Tuning an antibody Fv against a PIN domain protein

The starting design was an antibody Fv that sat against the helices and neighboring loops of a PIN domain-containing protein from Streptosporangiales. All structures and binding effects here were computed rather than measured, and may be mistaken.

Target: MITGHVFDSTALLDLATGKTIYVRARLRASIAQHATIVIPATALARAWQLVPDHGRAVLERLPGMQVVHVDDLDDVIAQQTGLLVTTIPNLGMDAAQAAWSARWRRWPLITAEPDVYKSVPGVRVEQIP

Starting design: VH: QVQLVQSGAEVKKPGSSVKVSCKASGGTFSKYVINWVRQAPGQGLEWMGGIFPSEGIINYAQKFQGRVTITADKSTSTAYMELSSLRSEDTAVYYCARGLREGISRIFVMAVWGQGTTVTVSS VL: QSVLTQPPSASGTPGQRVTISCSGSSSNILLNFVNWYQQLPGTAPKLLIYDNNKRPSGVPDRFSGSKSGTSASLAISGLQSEDEADYYCAAGDFSSADLVFGGGIKLTVL

Numbering is sequential along each chain. Antibody residues always carry VH or VL, and bare residues belong to the target. CDR-H2 and CDR-L3 met the arginine-rich stretch from R103 to W107, while CDR-H3 and CDR-L1 reached W104 and the helix running from D75 to T87. VH R106 and VL K54 both formed salt bridges with D75. Each variant was compared with the baseline, the best design up to that point.

The first variant, VL D98K, reversed the charge of a CDR-L3 aspartate that formed a salt bridge with R106. Predicted binding was greatly reduced, and the complex could not be modeled reliably. A lysine facing an arginine probably turned attraction into repulsion.

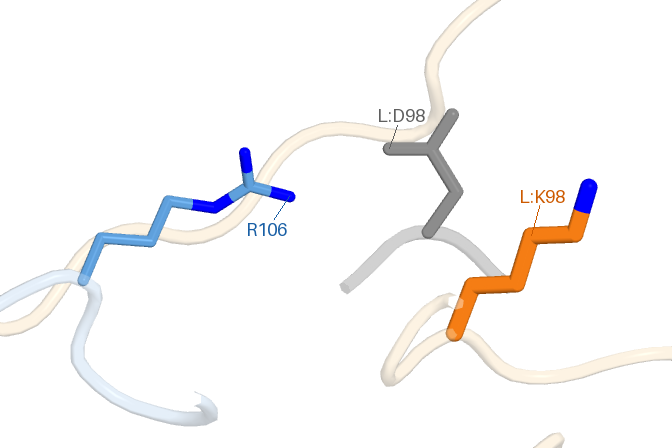
VL D98K beside R106, with the old side chain in gray, the new one in orange and target residues in blue. These views use one predicted model apiece and draw its polar contacts as dashes; only those that persist from model to model count as bonds in the text.

VH E55Q neutralized a CDR-H2 glutamate that was paired with R105. The calculation favored it, and it became the baseline. The glutamine hydrogen-bonded to both R105 and H69. An amide can donate as well as accept hydrogen bonds, which may have suited these partners better than a carboxylate did.

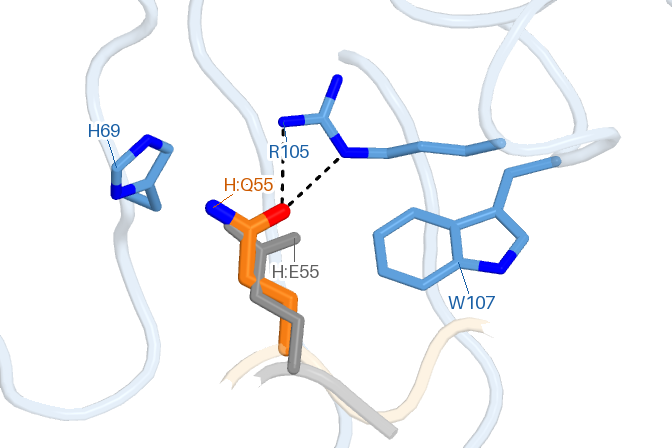
VH E55Q with target residues H69, R105 and W107.

VL S96P replaced a CDR-L3 serine whose backbone hydrogen-bonded to R103. Predicted affinity was much lower, with no dependable placement of the Fv. Proline lacks a backbone NH and restricts the chain's geometry, so it may have distorted the loop.

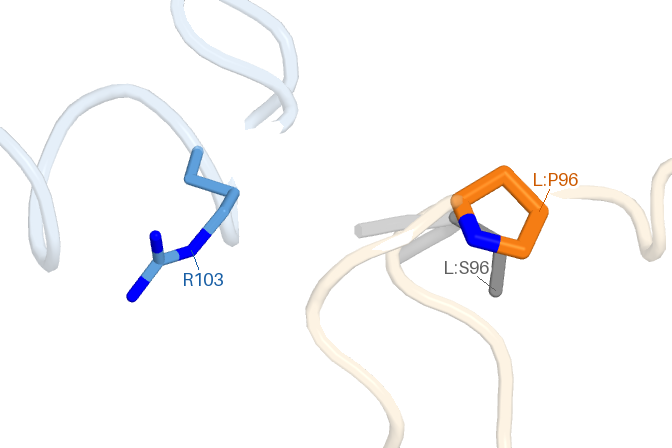
VL S96P next to target R103.

In CDR-L1, VL L31S put serine in place of a leucine that rested against L83, L84 and W100. The mutation was predicted to impair binding severely. The binding geometry became uncertain, but a small polar side chain would plausibly leave this hydrophobic patch poorly covered.

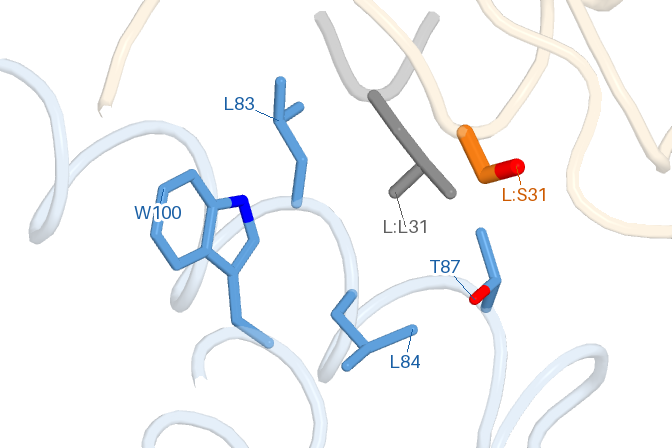
VL L31S with target residues L83, L84, T87 and W100.

VH S105K changed a CDR-H3 serine that hydrogen-bonded to D74 and lay against I77. The calculation disfavored it. The lysine formed a salt bridge with D74 and still touched I77, while VL N32 lost a hydrogen bond to Q80. The new charge pair may not have repaid the cost of ordering and desolvating a long side chain.

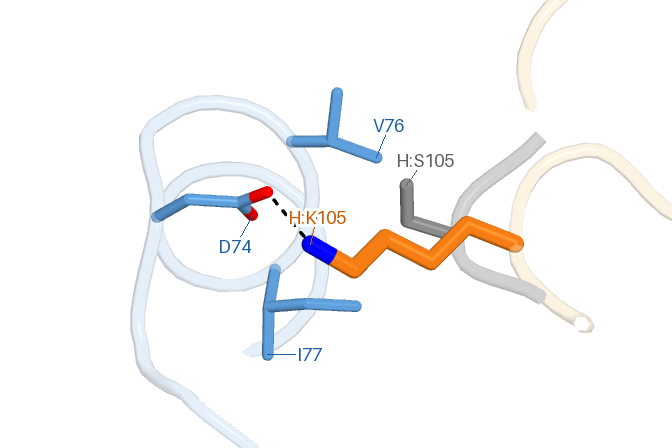
VH S105K near target residues D74, V76 and I77.

VH N59E altered a CDR-H2 asparagine that hydrogen-bonded to the backbone of W104 and leaned on R106. This was expected to reduce affinity sharply, and no trustworthy structure emerged. Despite the nearby arginines, glutamate may have been a poor substitute because it is longer and cannot donate a hydrogen bond to a backbone carbonyl.

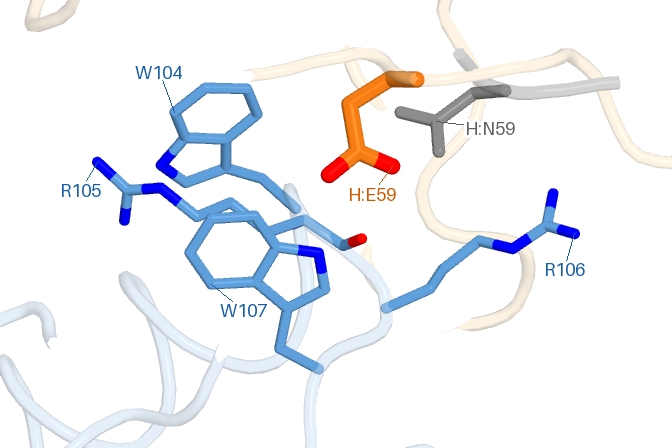
VH N59E alongside target residues W104, R105, R106 and W107.

VL F94W enlarged a CDR-L3 ring that sat in a pocket lined by L84, A99, W100, R103, V120 and P121. Predicted affinity was much higher, and the mutation joined VH E55Q in the baseline. Tryptophan kept those contacts and the backbone hydrogen bond to R103, reached W104, and hydrogen-bonded to the backbone of P121. A fuller pocket and a partner for the indole NH probably outweighed two losses, the contact of VL L31 with W100 and the bond from VL N32 to Q80.

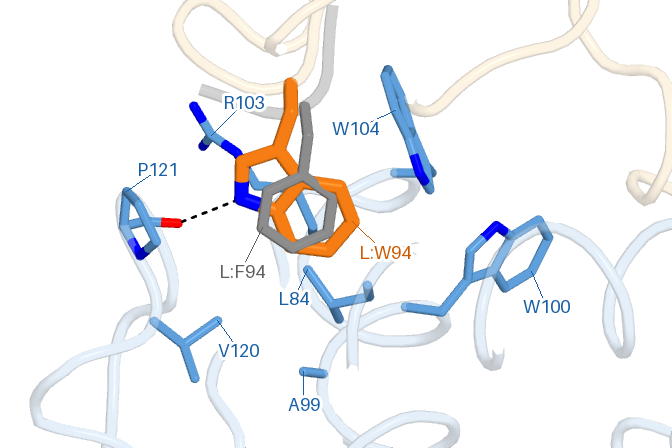
VL F94W among target residues L84, A99, W100, R103, W104, V120 and P121.

VL N32V swapped a CDR-L1 asparagine, now resting only on W104, for valine. Predicted binding was essentially unchanged, so the baseline stood. Valine also touched W104, but VL L31 shifted from L83 to T87 and VL W94 lost its hydrogen bond to P121. The W104 contact apparently did not require an amide.

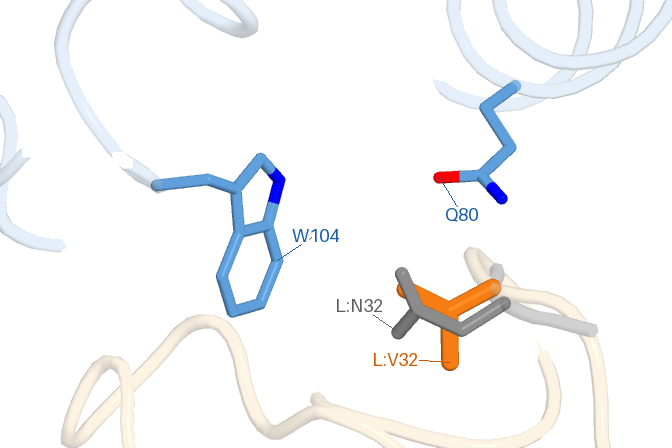
VL N32V with target residues Q80 and W104.

VL N52S shortened a CDR-L2 asparagine that only grazed Q79. The calculation showed no real preference, and the mutation was not kept. Serine made no consistent contact with the target, suggesting there had been little to lose.

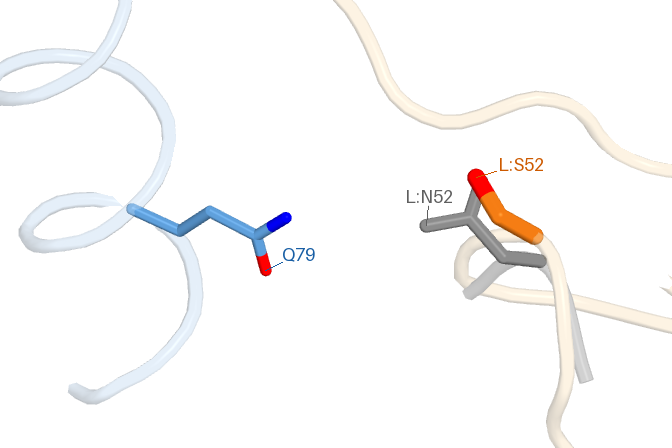
VL N52S near target Q79.

VL L31F introduced an aromatic ring where leucine now touched L83 alone. Predicted affinity was lower. Phenylalanine contacted both L83 and T87, and VL N32 regained its bond to Q80, so the contacts do not explain the decline. Together with the serine result, it suggests a preference for leucine's size and shape.

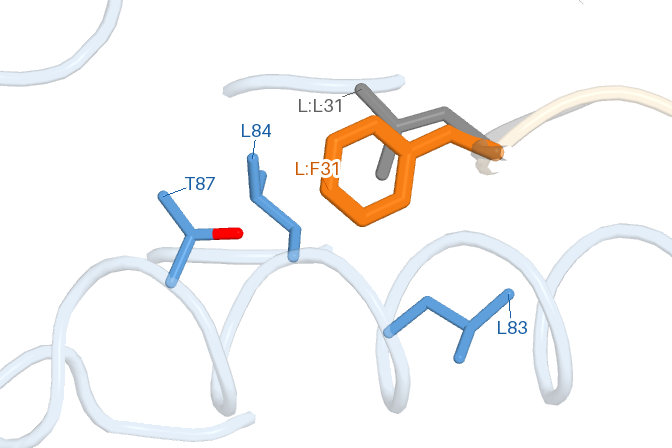
VL L31F beside target residues L83, L84 and T87.

VL S96T added a methyl group to a serine that by now only brushed R103 and R106. Predicted affinity stayed about level, and serine was retained. Threonine touched the same arginines just as lightly, while the VH G56 backbone gained a hydrogen bond to T3 and VL A97 reached W104. Unlike proline, threonine keeps the backbone NH and probably preserved the loop's shape.

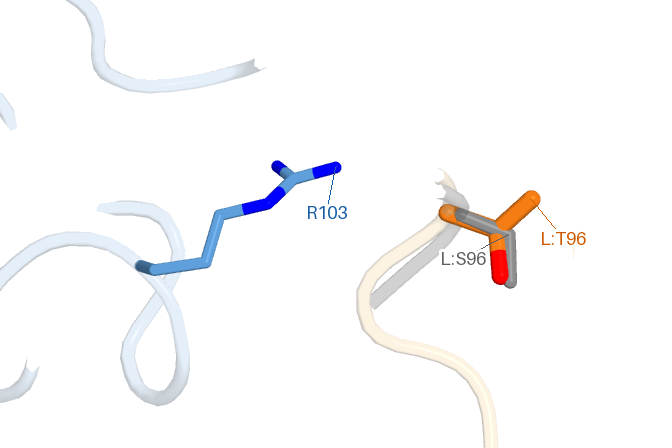
VL S96T next to target R103.

VL N32D placed a negative charge where asparagine lay against W104. It was predicted to impair binding. Aspartate hydrogen-bonded to Q80 but left W104, and VL A97 lost its packing against R103. Since valine had kept the W104 contact and was tolerated, covering that ring may matter more than bonding to Q80.

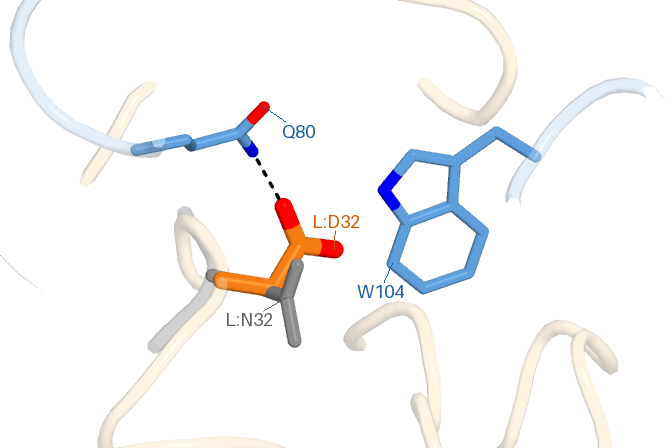
VL N32D with target residues Q80 and W104.

In CDR-H3, VH I104F replaced an isoleucine that rested on R105. The mutation was expected to enhance affinity and was carried into the baseline. Phenylalanine kept R105 and added W100 and W104, and VH I107 also gained contact with W100. The broad, flat ring likely suited the two tryptophans better than a branched aliphatic chain.

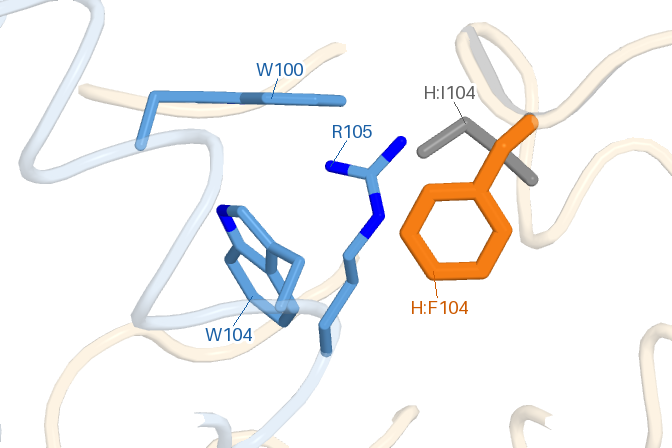
VH I104F with target residues W100, W104 and R105.

VH F104D exchanged that ring, with its contacts to W100, W104 and R105, for a short acid. The calculation strongly disfavored it. Aspartate lost all three and made only glancing contact with D74. Elsewhere, VH I57 left W107, VH I107 left W100, and the VH Q55 backbone lost a hydrogen bond to T36. Uncovering the tryptophans while bringing two acids together probably unsettled both VH loops.

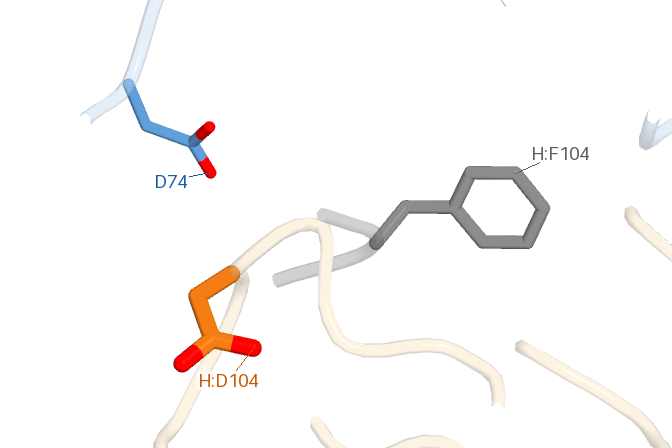
VH F104D near target D74, with the previous binder overlaid on the new pose.

VH Q55L removed the amide from a glutamine that touched H69 and hydrogen-bonded to R105 and, through its own backbone, to T36. Predicted binding was greatly reduced. Leucine kept only the H69 contact, VH I107 parted from W100, and VL W94 lost its bond to P121. The position seems to need a polar group that can engage R105, as both glutamate and glutamine had.

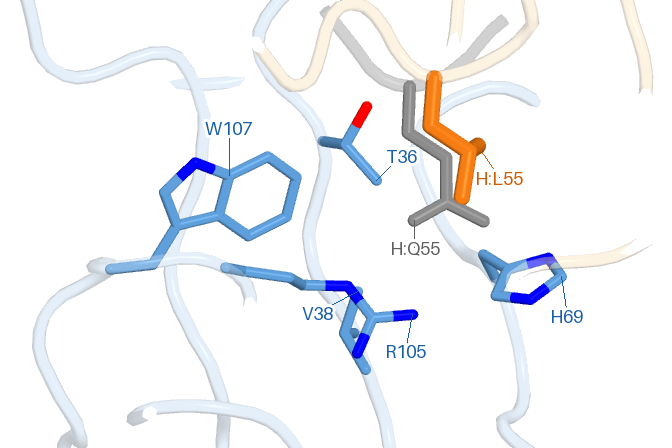
VH Q55L among target residues T36, V38, H69, R105 and W107.

VH A111G trimmed a CDR-H3 alanine that had no lasting contact with the target. Predicted affinity was about the same, and alanine stayed. Glycine did not engage the target either, and any added flexibility apparently mattered little.

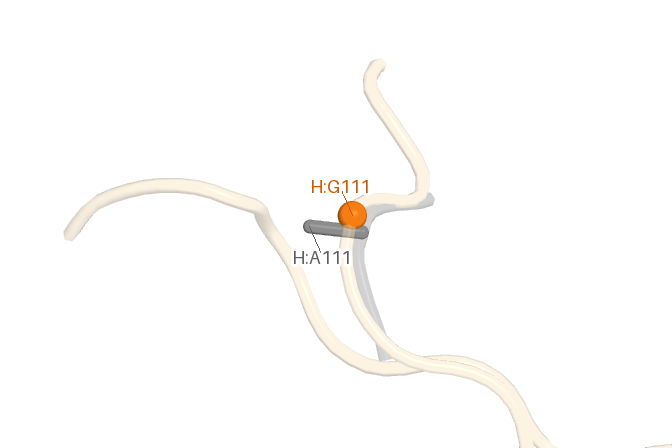
VH A111G, with no target residue close enough to draw.

VH S105R put arginine in place of the serine that bonded to D74 and now touched both V76 and I77. Predicted binding was roughly unchanged, leaving the baseline in place. Arginine formed a salt bridge with D74 and kept I77, but VH R106 lost its salt bridge with D75 and VH I107 lost W100. The gains and losses may have canceled. As with lysine on an earlier baseline, pairing a charge with D74 brought no net benefit.

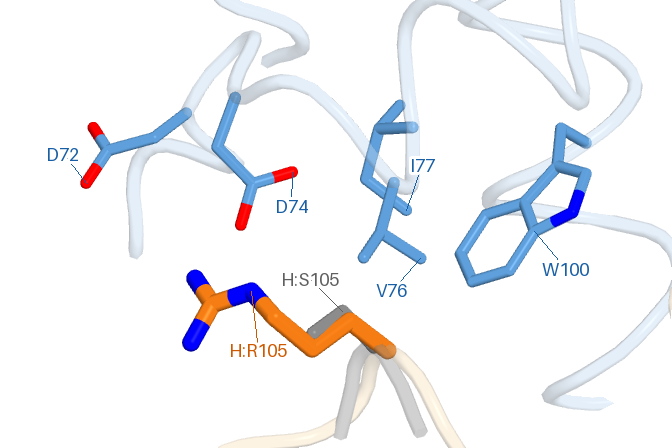
VH S105R with target residues D72, D74, V76, I77 and W100.

The best design overall combined VH E55Q, VH I104F and VL F94W. Its predicted affinity was much higher than that of the starting design, and its interface was modeled with confidence.

Final design: VH: QVQLVQSGAEVKKPGSSVKVSCKASGGTFSKYVINWVRQAPGQGLEWMGGIFPSQGIINYAQKFQGRVTITADKSTSTAYMELSSLRSEDTAVYYCARGLREGFSRIFVMAVWGQGTTVTVSS VL: QSVLTQPPSASGTPGQRVTISCSGSSSNILLNFVNWYQQLPGTAPKLLIYDNNKRPSGVPDRFSGSKSGTSASLAISGLQSEDEADYYCAAGDWSSADLVFGGGIKLTVL

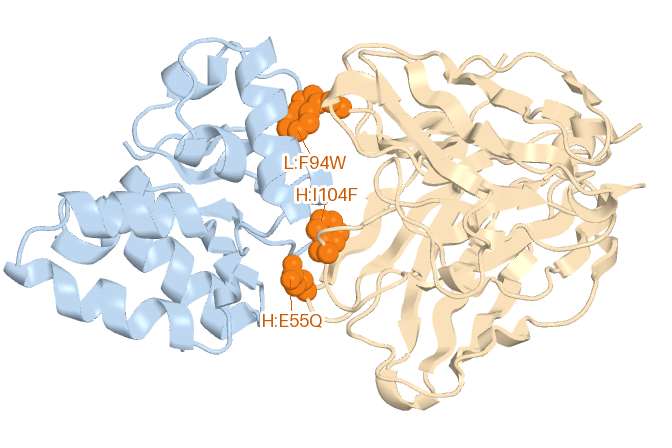
The final complex, with the target in pale blue, the binder in pale orange and the side chains that differ from the start as orange spheres.

Against this target, the predictions favor two aromatic anchors. One is tryptophan at VL 94, filling the pocket between L84, W100 and P121 and bonding to the target backbone. The other is phenylalanine at VH 104, covering W100, W104 and R105. Around them, the calculation prefers closely matched polar groups: glutamine at VH 55 for H69 and R105, asparagine at VH 59 for the W104 backbone, and aspartate at VL 98 for R106. It also favors leucine at VL 31 and an uncharged residue against W104 at VL 32, while serine suffices at VH 105.

Conservative mutations at VL 52, VL 96 and VH 111 made little predicted difference. The changes to avoid were a positive charge facing R106, proline at VL 96, a hydrophobic replacement at VH 55, a small polar or bulky aromatic residue at VL 31, lysine at VH 105, and acids at VH 59, VH 104 or VL 32.